Q: The target is human regulator of telomere elongation helicase 1, or a portion of it, and the binder is a nanobody. Both are numbered sequentially, without an antibody numbering scheme.

Target: SMGKQGQHAVSAYLADARRALGSAGCSQLLAALTAYKQDDDLDKVLAVLAALTTAKPEDFPLLHRFSMFVRPHHKQRFSQTCTDLTGRPYPGMEPPG

Starting binder: QVQLQESGGGLVQAGGSLRLSCAASGNTSSILLMGWYRQAPGKEREFVAGIFDDLILYADSVKGRFTISRDNAKNTVYLQMNSLKPEDTAVYYCAALVSPNIKKYWGQGTQVTVSS

In silico complex, binder last:
């Protein structure tokens, strides 16, 4: 379960996503996240996230902060995807040992 | 590997219509999402529309005027652009997002110029 600080982080993320991506973009991102939590399919949510957050660099924080929703077994794949999409190393993931 | 070829750009008067096409070739079974972005002179590239299975995405600025569609047999996506405005003037780029690593592939772009 999520504590009060985790709920605040989620609410802040979604508010920022709505401002940056518009109502339609934010709604589609949320729908993709909901599906991911049910089916564990990272491809669909990554495709939506990549389409909406990587057109311009000012939106890259929305891509990176999405890691709070990514399950542990997908973290490495998420980190690699962020690097490939932005051309920048993702500093929020520890590299493998 | 995926290759993308845009077509359909050109010069059109405000209020007019254009239809862009993007044909994908190569490993097309790996494509998850195809879509359109645009870049106007002096501006950053912006998302326009995308299609992934039955999921269709539009930027707020084009919703109601542009329609994205897909012909799966031809691995081609279309962007029907109606009620065009001078603000729609840009180079339009086709993009494909490919599984499993969500790699993004770009076409070379097609110019759309909307005159007043």
């Amino acid at each position: 379960s999520m504590g009060k600080q985790g709920q605040h982080a989620v609410s802040a993320y979604l508010a920022d996503a709505r401002r940056a991506l518009g109502s339609a973009g934010c709604s589609q991102l949320l729908a993709a996240l909901t599906a991911y939590k049910q089916d564990d399919d990272l491809d669909k949510v990554l495709a939506v996230l990549a389409a909406l957050t990587t057109a311009k660099p000012e939106d890259f924080p929305l891509l990176h902060r999405f890691s709070m929703f990514v399950r542990p077994h997908h973290k490495q794949r998420f980190s690699q995807t962020c690097t490939d999409l932005t051309g920048r190393p993702y500093p929020g993931m520890e590299p493998p040992g | 590997q995926v290759q993308l070829q845009e077509s359909g750009g050109g010069l059109v008067q405000a209020g007019g219509s254009l239809r862009l096409s993007c044909a994908a070739s190569g490993n097309t079974s790996s494509i998850l999402l195809m879509g359109w972005y645009r870049q106007a002179p002096g501006k950053e590239r912006e998302f326009v529309a995308g299609i992934f299975d039955d999921l269709i995405l539009y930027a707020d600025s084009v919703k109601g005027r542009f329609t994205i569609s897909r012909d799966n047999a031809k691995n081609t996506v279309y962007l029907q652009m109606n009620s065009l405005k001078p603000e729609d003037t840009a180079v339009y780029y086709c993009a494909a997002l490919v599984s499993p690593n969500i790699k993004k592939y770009w076409g070379q772009g097609t110019q759309v110029t909307v005159s007043s």

Where is the site?

A: It is a mostly helical surface. On the target, A47, A50 and A51 form a low, nonpolar patch alongside L46, V48 and L52. Around it lie D43 and K44, the loop at T54, the stretch from G22 to Q28, and R77, T81 and L85. All structures and outcomes here are model predictions, untested by experiment.

Q: Each trial is compared with the parent, the best design so far. The first is L33->D/L55->V/N101->S. The binder's L33, in CDR1, rests on the target's A47 and A51, while L55 in CDR2 grazes V48 and N101 in CDR3 grazes T81. Is this variant predicted to bind worse?

A: Yes, far worse, and no reliable pose emerges. Putting a charged aspartate against two alanines is a plausible cause, but the three changes cannot be judged separately.

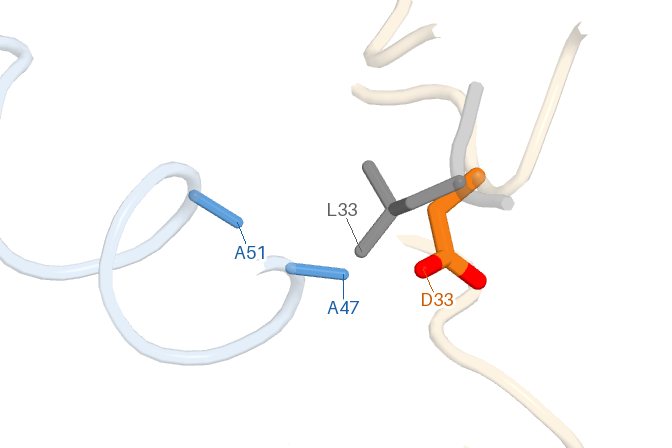
L33->D beside the target's A47 and A51, with the old side chain gray, the new one orange and target residues blue. Dashes in these pictures mark polar contacts in a single prediction; the text goes by what most predictions agree on, which may be fewer bonds.

Q: The binder's I102, in CDR3, lies against the target's L46 and T81. In which direction does I102->V push predicted binding?

A: Nowhere; it stays about level. Valine keeps both contacts and adds the target's A50, so isoleucine's extra carbon seems dispensable. The parent stays.

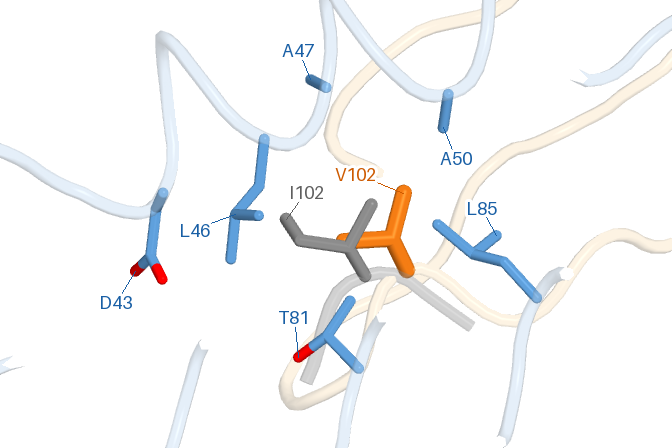
I102->V with the target's L46, A50 and T81.

Q: The binder's L57, in CDR2, leans on the target's Q28. Is the L57->Q variant predicted to be the better binder?

A: No, far worse, with no dependable placement on the target. Although Q28 has a polar tip, leucine may be fitting against its carbon stem, a job glutamine would do less well.

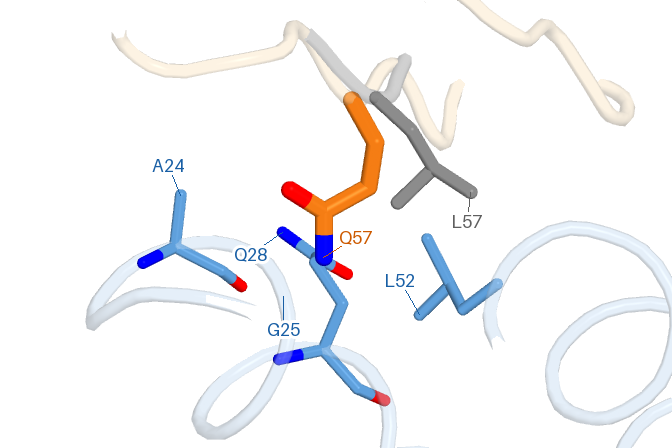
L57->Q laid onto the parent's pose, near the target's Q28 and L52.

Q: The binder's K104, in CDR3, hydrogen-bonds to the target's T54. Is K104->Y harmful or helpful to the modelled complex?

A: Very harmful; the pose becomes uncertain. A rigid ring may be unable to reproduce the flexible lysine's reach to T54.

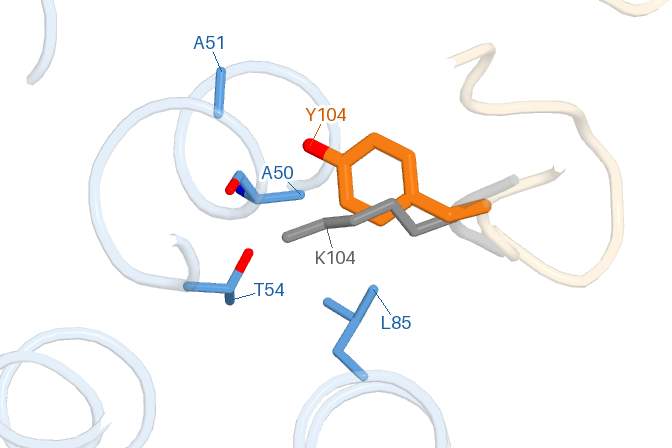
K104->Y with the target's T54 and L85.

Q: The binder's P100, in CDR3, makes a backbone hydrogen bond to the target's R77. Does P100->R render the binder less effective in the predictions?

A: No, about equally effective, so it is not kept. The backbone bond survives, suggesting that it does not require proline. Elsewhere, the binder's K104 gains a bond to the target's A50 backbone, and the binder's L97 loses touch with A51.

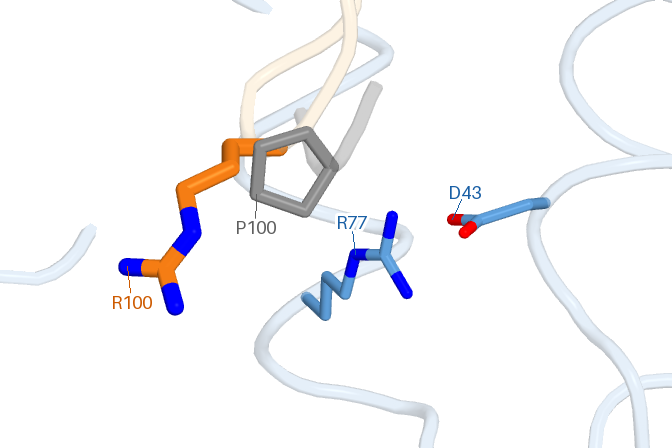
P100->R with the target's D43 and R77.

Q: Does L57->Y, replacing the binder's leucine against the target's Q28, reduce predicted binding?

A: Yes, it reduces it greatly, and no convincing pose remains. Tyrosine offers plenty of nonpolar surface, so together with the glutamine result this suggests that leucine's size and shape matter too.

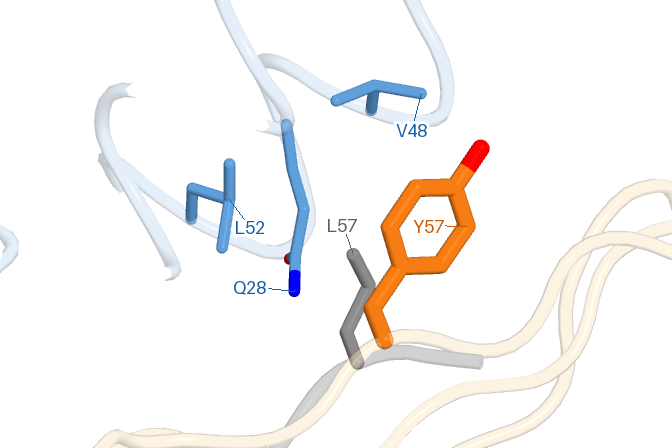
L57->Y with the target's Q28, V48 and L52.

Q: I102->E puts a charge where the binder's isoleucine meets the target's L46 and T81. Is this variant expected to bind worse?

A: No, about equally. Glutamate keeps both contacts, hydrogen-bonds to T81 and forms a salt bridge with the target's R77. However, it sits near the target's negative D43, and the binder's L33 and L97 both lose contact with A51. Gains and losses may cancel, and the parent stays.

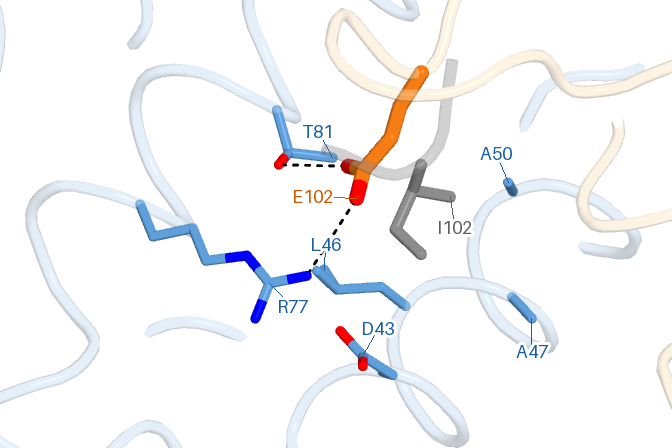
I102->E with the target's D43, L46, R77 and T81.

Q: Next is L55->H/L57->T/S99->N. The binder's L55 skims the target's V48, L57 rests on Q28, and S99 in CDR3 just brushes D43. Which way does this push predicted binding?

A: Steeply downward, with no trustworthy pose. Losing L57 could be enough, given the single changes there, but the other two may contribute.

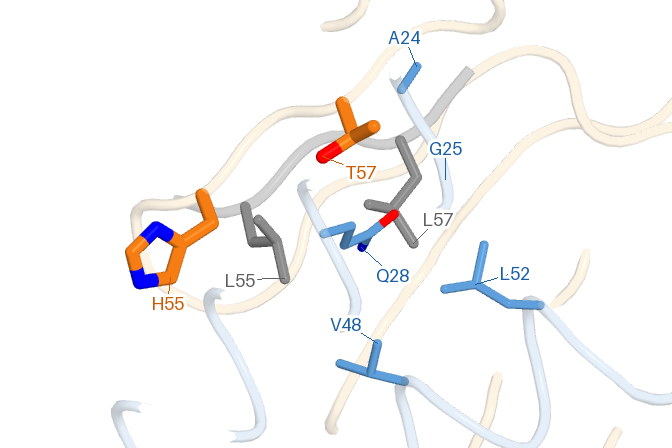
L55->H/L57->T with the target's Q28, V48 and L52.

Q: The binder's L32, in CDR1, touches the target's D43. Is the L32->Y variant predicted to be the better binder?

A: No, comparable, and it is not carried forward. Tyrosine lies against the target's A47 instead. The binder's K104 gains a bond to the A50 backbone, while L97 loses A51. Position 32 seems able to trade one contact for another at little cost.

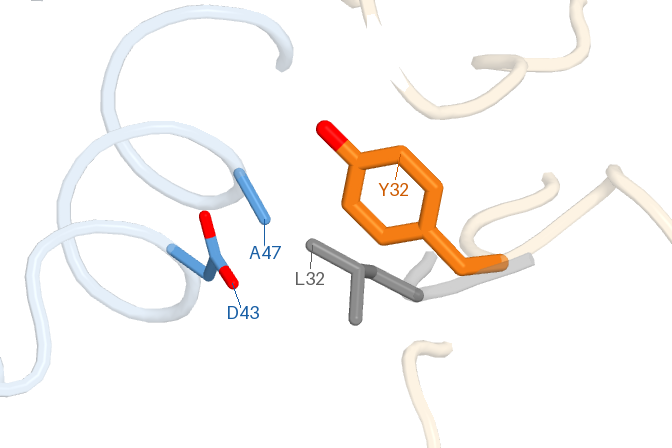
L32->Y with the target's D43 and A47.

Q: K104->L replaces the binder's lysine that bonds to the target's T54. Is it harmful or helpful to the predicted complex?

A: Strongly harmful, leaving the binder without a credible pose. Leucine's side chain cannot hydrogen-bond, and this parent may depend on that link to T54.

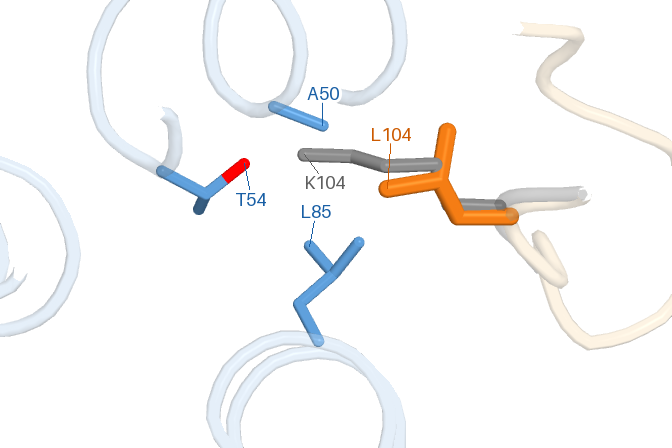
K104->L laid onto the parent's pose, near the target's A50, T54 and L85.

Q: Does P100->A, at the binder's proline whose backbone bonds to the target's R77, make the modelled binder less effective?

A: Yes, less effective. Alanine holds no consistent contact with the target, and the binder's Y37 and L97 lose their packing against A51. The loop may settle differently, though the contacts do not explain why arginine preserves the backbone bond and alanine does not.

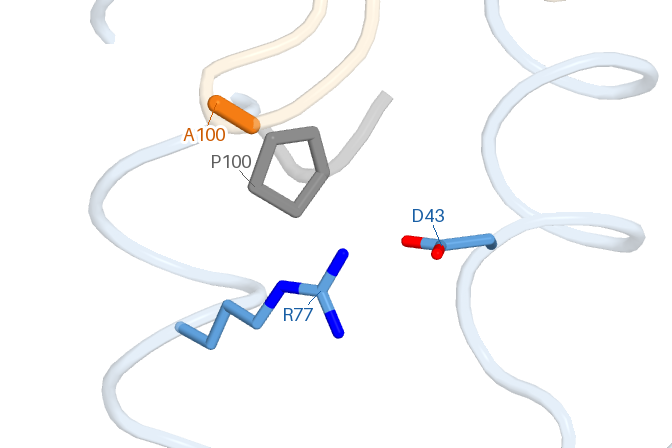
P100->A with the target's D43 and R77.

Q: The binder's L97, in CDR3, covers the target's A47, A50 and A51. Does L97->Y reduce predicted binding?

A: No, it increases it greatly, and this variant becomes the parent. Tyrosine lies on A50 and A51 and gives up A47, so the gain does not come from touching more residues. Alanines leave a shallow surface, which a broad, flat ring probably covers better than a branched leucine.

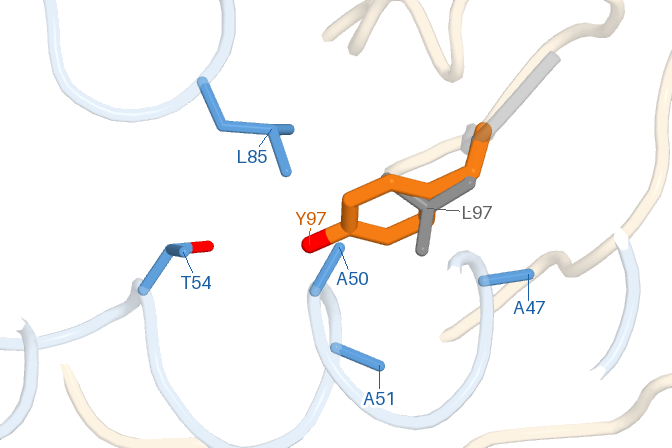
L97->Y with the target's A47, A50 and A51.

Q: In this parent, the binder's K104 still bonds to the target's T54. Is the K104->M variant predicted to bind worse?

A: Yes, far worse, with no well-defined pose. Methionine is long and flexible like lysine but lacks its charged, hydrogen-bonding tip. Shape alone appears insufficient in this parent.

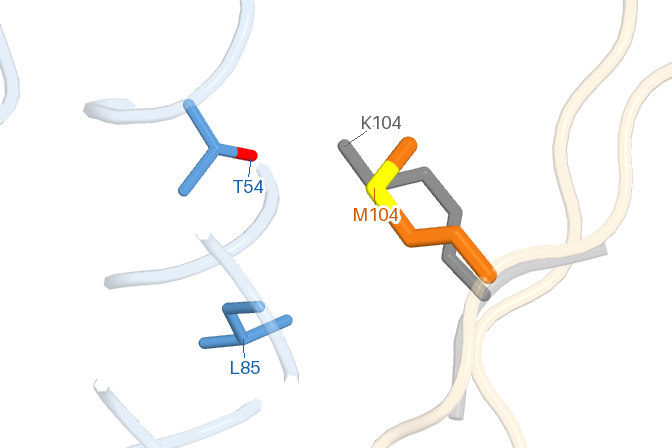
K104->M with the target's T54 and L85.

Q: In which direction does K104->R, at the same binder lysine bonded to the target's T54, push predicted binding?

A: Upward, making this the new parent. Arginine keeps the bond to T54 and adds bonds to the backbones of the target's T54 and L85. Its guanidinium group can donate hydrogen bonds in several directions, which likely suits these exposed backbone oxygens. The binder's I102 also gains contact with D43, while P100 loses its bond to R77, so that bond is apparently not essential.

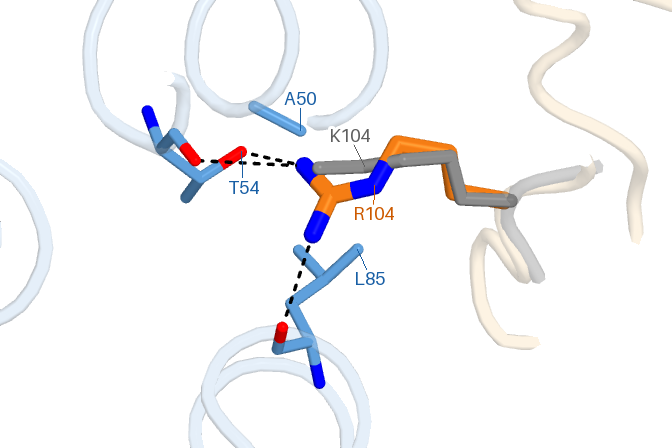
K104->R with the target's A50, T54 and L85.

Q: Now consider F52->L/Y97->F/N101->G. The binder's F52, in CDR2, sits against the target's K44 and A47, Y97 covers A50 and A51, and N101 lightly touches D43, R77 and T81. Is this variant predicted to be the better binder?

A: Yes, better, and all three changes enter the parent. L52 keeps only K44, F97 keeps both alanines, and G101 brushes D43 and T81. The binder's S99 now nestles against D43. The ring at 97 seems not to need its hydroxyl, and glycine may let CDR3 relax, but no single change can take the credit.

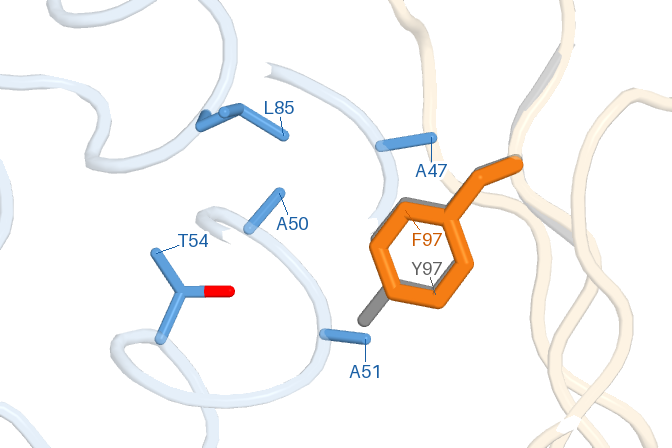
Y97->F with the target's A47, A50 and A51.

Q: The binder's L52 rests against the target's K44. Is L52->Q harmful or helpful to the modelled complex?

A: Neither; it is roughly neutral and is not kept. Glutamine maintains that contact and bonds to the K44 backbone, while the binder's I102 picks up T81. The new bond may only repay the cost of drawing a polar group out of water.

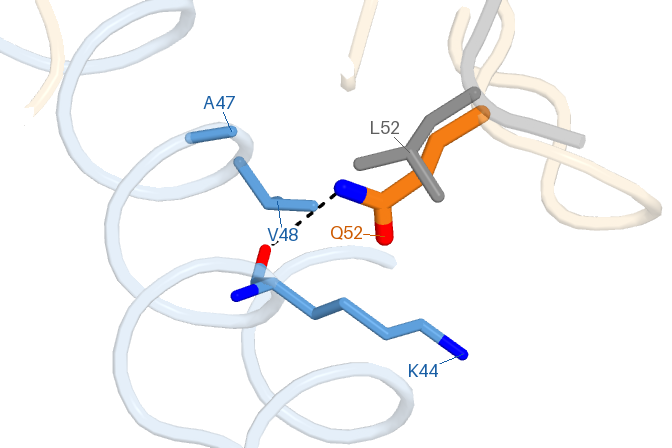
L52->Q with the target's K44, A47 and V48.

Q: The binder's R104 bonds to both the side chain and backbone of the target's T54. Does R104->I render the binder less effective in the predictions?

A: No, about equally effective, so arginine stays. Isoleucine gives up those bonds and lies against the target's L85, while the binder's I102 gains T81. This is striking after the poor predictions for tyrosine, leucine and methionine. Nonpolar packing may compensate, or this parent may depend less on T54. Both the residue and the parent differ, so the cause is unresolved.

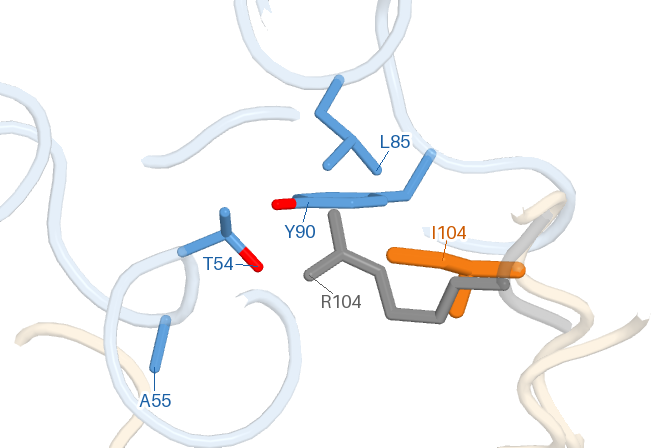
R104->I with the target's T54 and L85.

Q: In this parent, the binder's I102 contacts the target's D43, L46 and A47. Does I102->V reduce predicted binding?

A: No, binding holds, and the parent stays. Valine retains all three contacts, though the binder's S99 loses D43. Again the extra carbon seems to matter little.

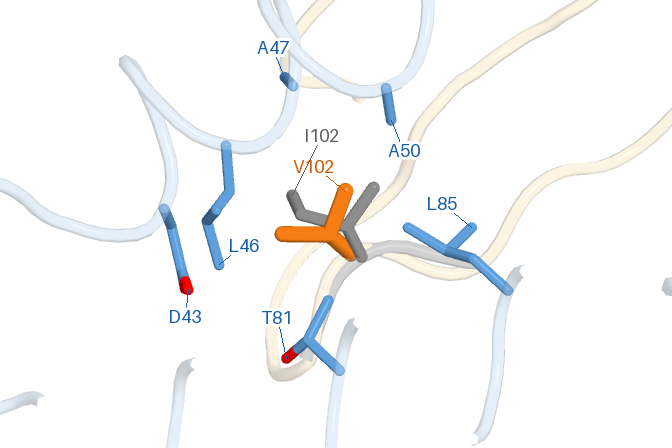
I102->V with the target's D43, L46 and A47.

Q: Which design is best overall?

A: The one carrying F52->L/L97->F/N101->G/K104->R relative to the start. It is predicted to bind far better than the starting design, and its interface is modelled with confidence.

Final binder: QVQLQESGGGLVQAGGSLRLSCAASGNTSSILLMGWYRQAPGKEREFVAGILDDLILYADSVKGRFTISRDNAKNTVYLQMNSLKPEDTAVYYCAAFVSPGIKRYWGQGTQVTVSS

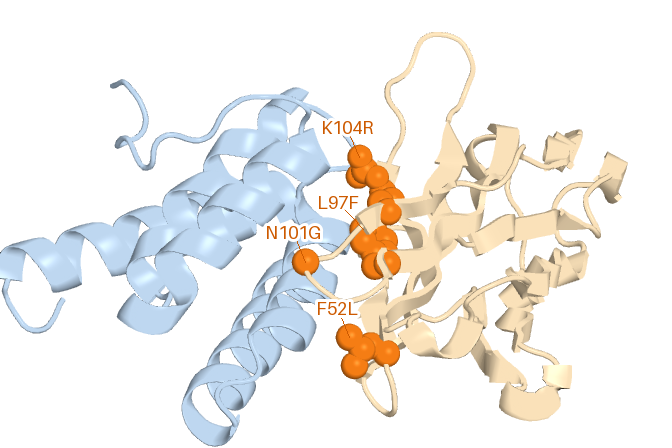
The final complex, with the target pale blue, the binder pale orange and side chains that differ from the start as orange spheres.

Q: What does this target want from a binder?

A: The predictions favor nonpolar cover over the target's alanine patch, especially an aromatic ring at binder position 97 against A50 and A51. The binder's L33 and framework residues Y37 and F47 complete that cover, with Y37 also bonding to the A51 backbone.

At one edge, they favor the binder's L57 against the target's Q28 and V48. Nearby, the binder's Y58 bonds through its backbone to Q28, and D60 bonds to the backbones of S23 and A24, though neither is varied here. At the target's T54, they favor arginine over lysine at binder position 104, with isoleucine comparable to arginine in the one parent where it is tried.

Binder positions 32, 52 and 102 look more forgiving: tyrosine at 32, glutamine at 52, and valine or glutamate at 102 change little, even where they add polar bonds. The predictions disfavor glutamine or tyrosine at 57 and, in the parents tried, alanine at 100 and tyrosine, leucine or methionine at 104. Aspartate at 33 and threonine at 57 are also suspect, though each appears only alongside other changes.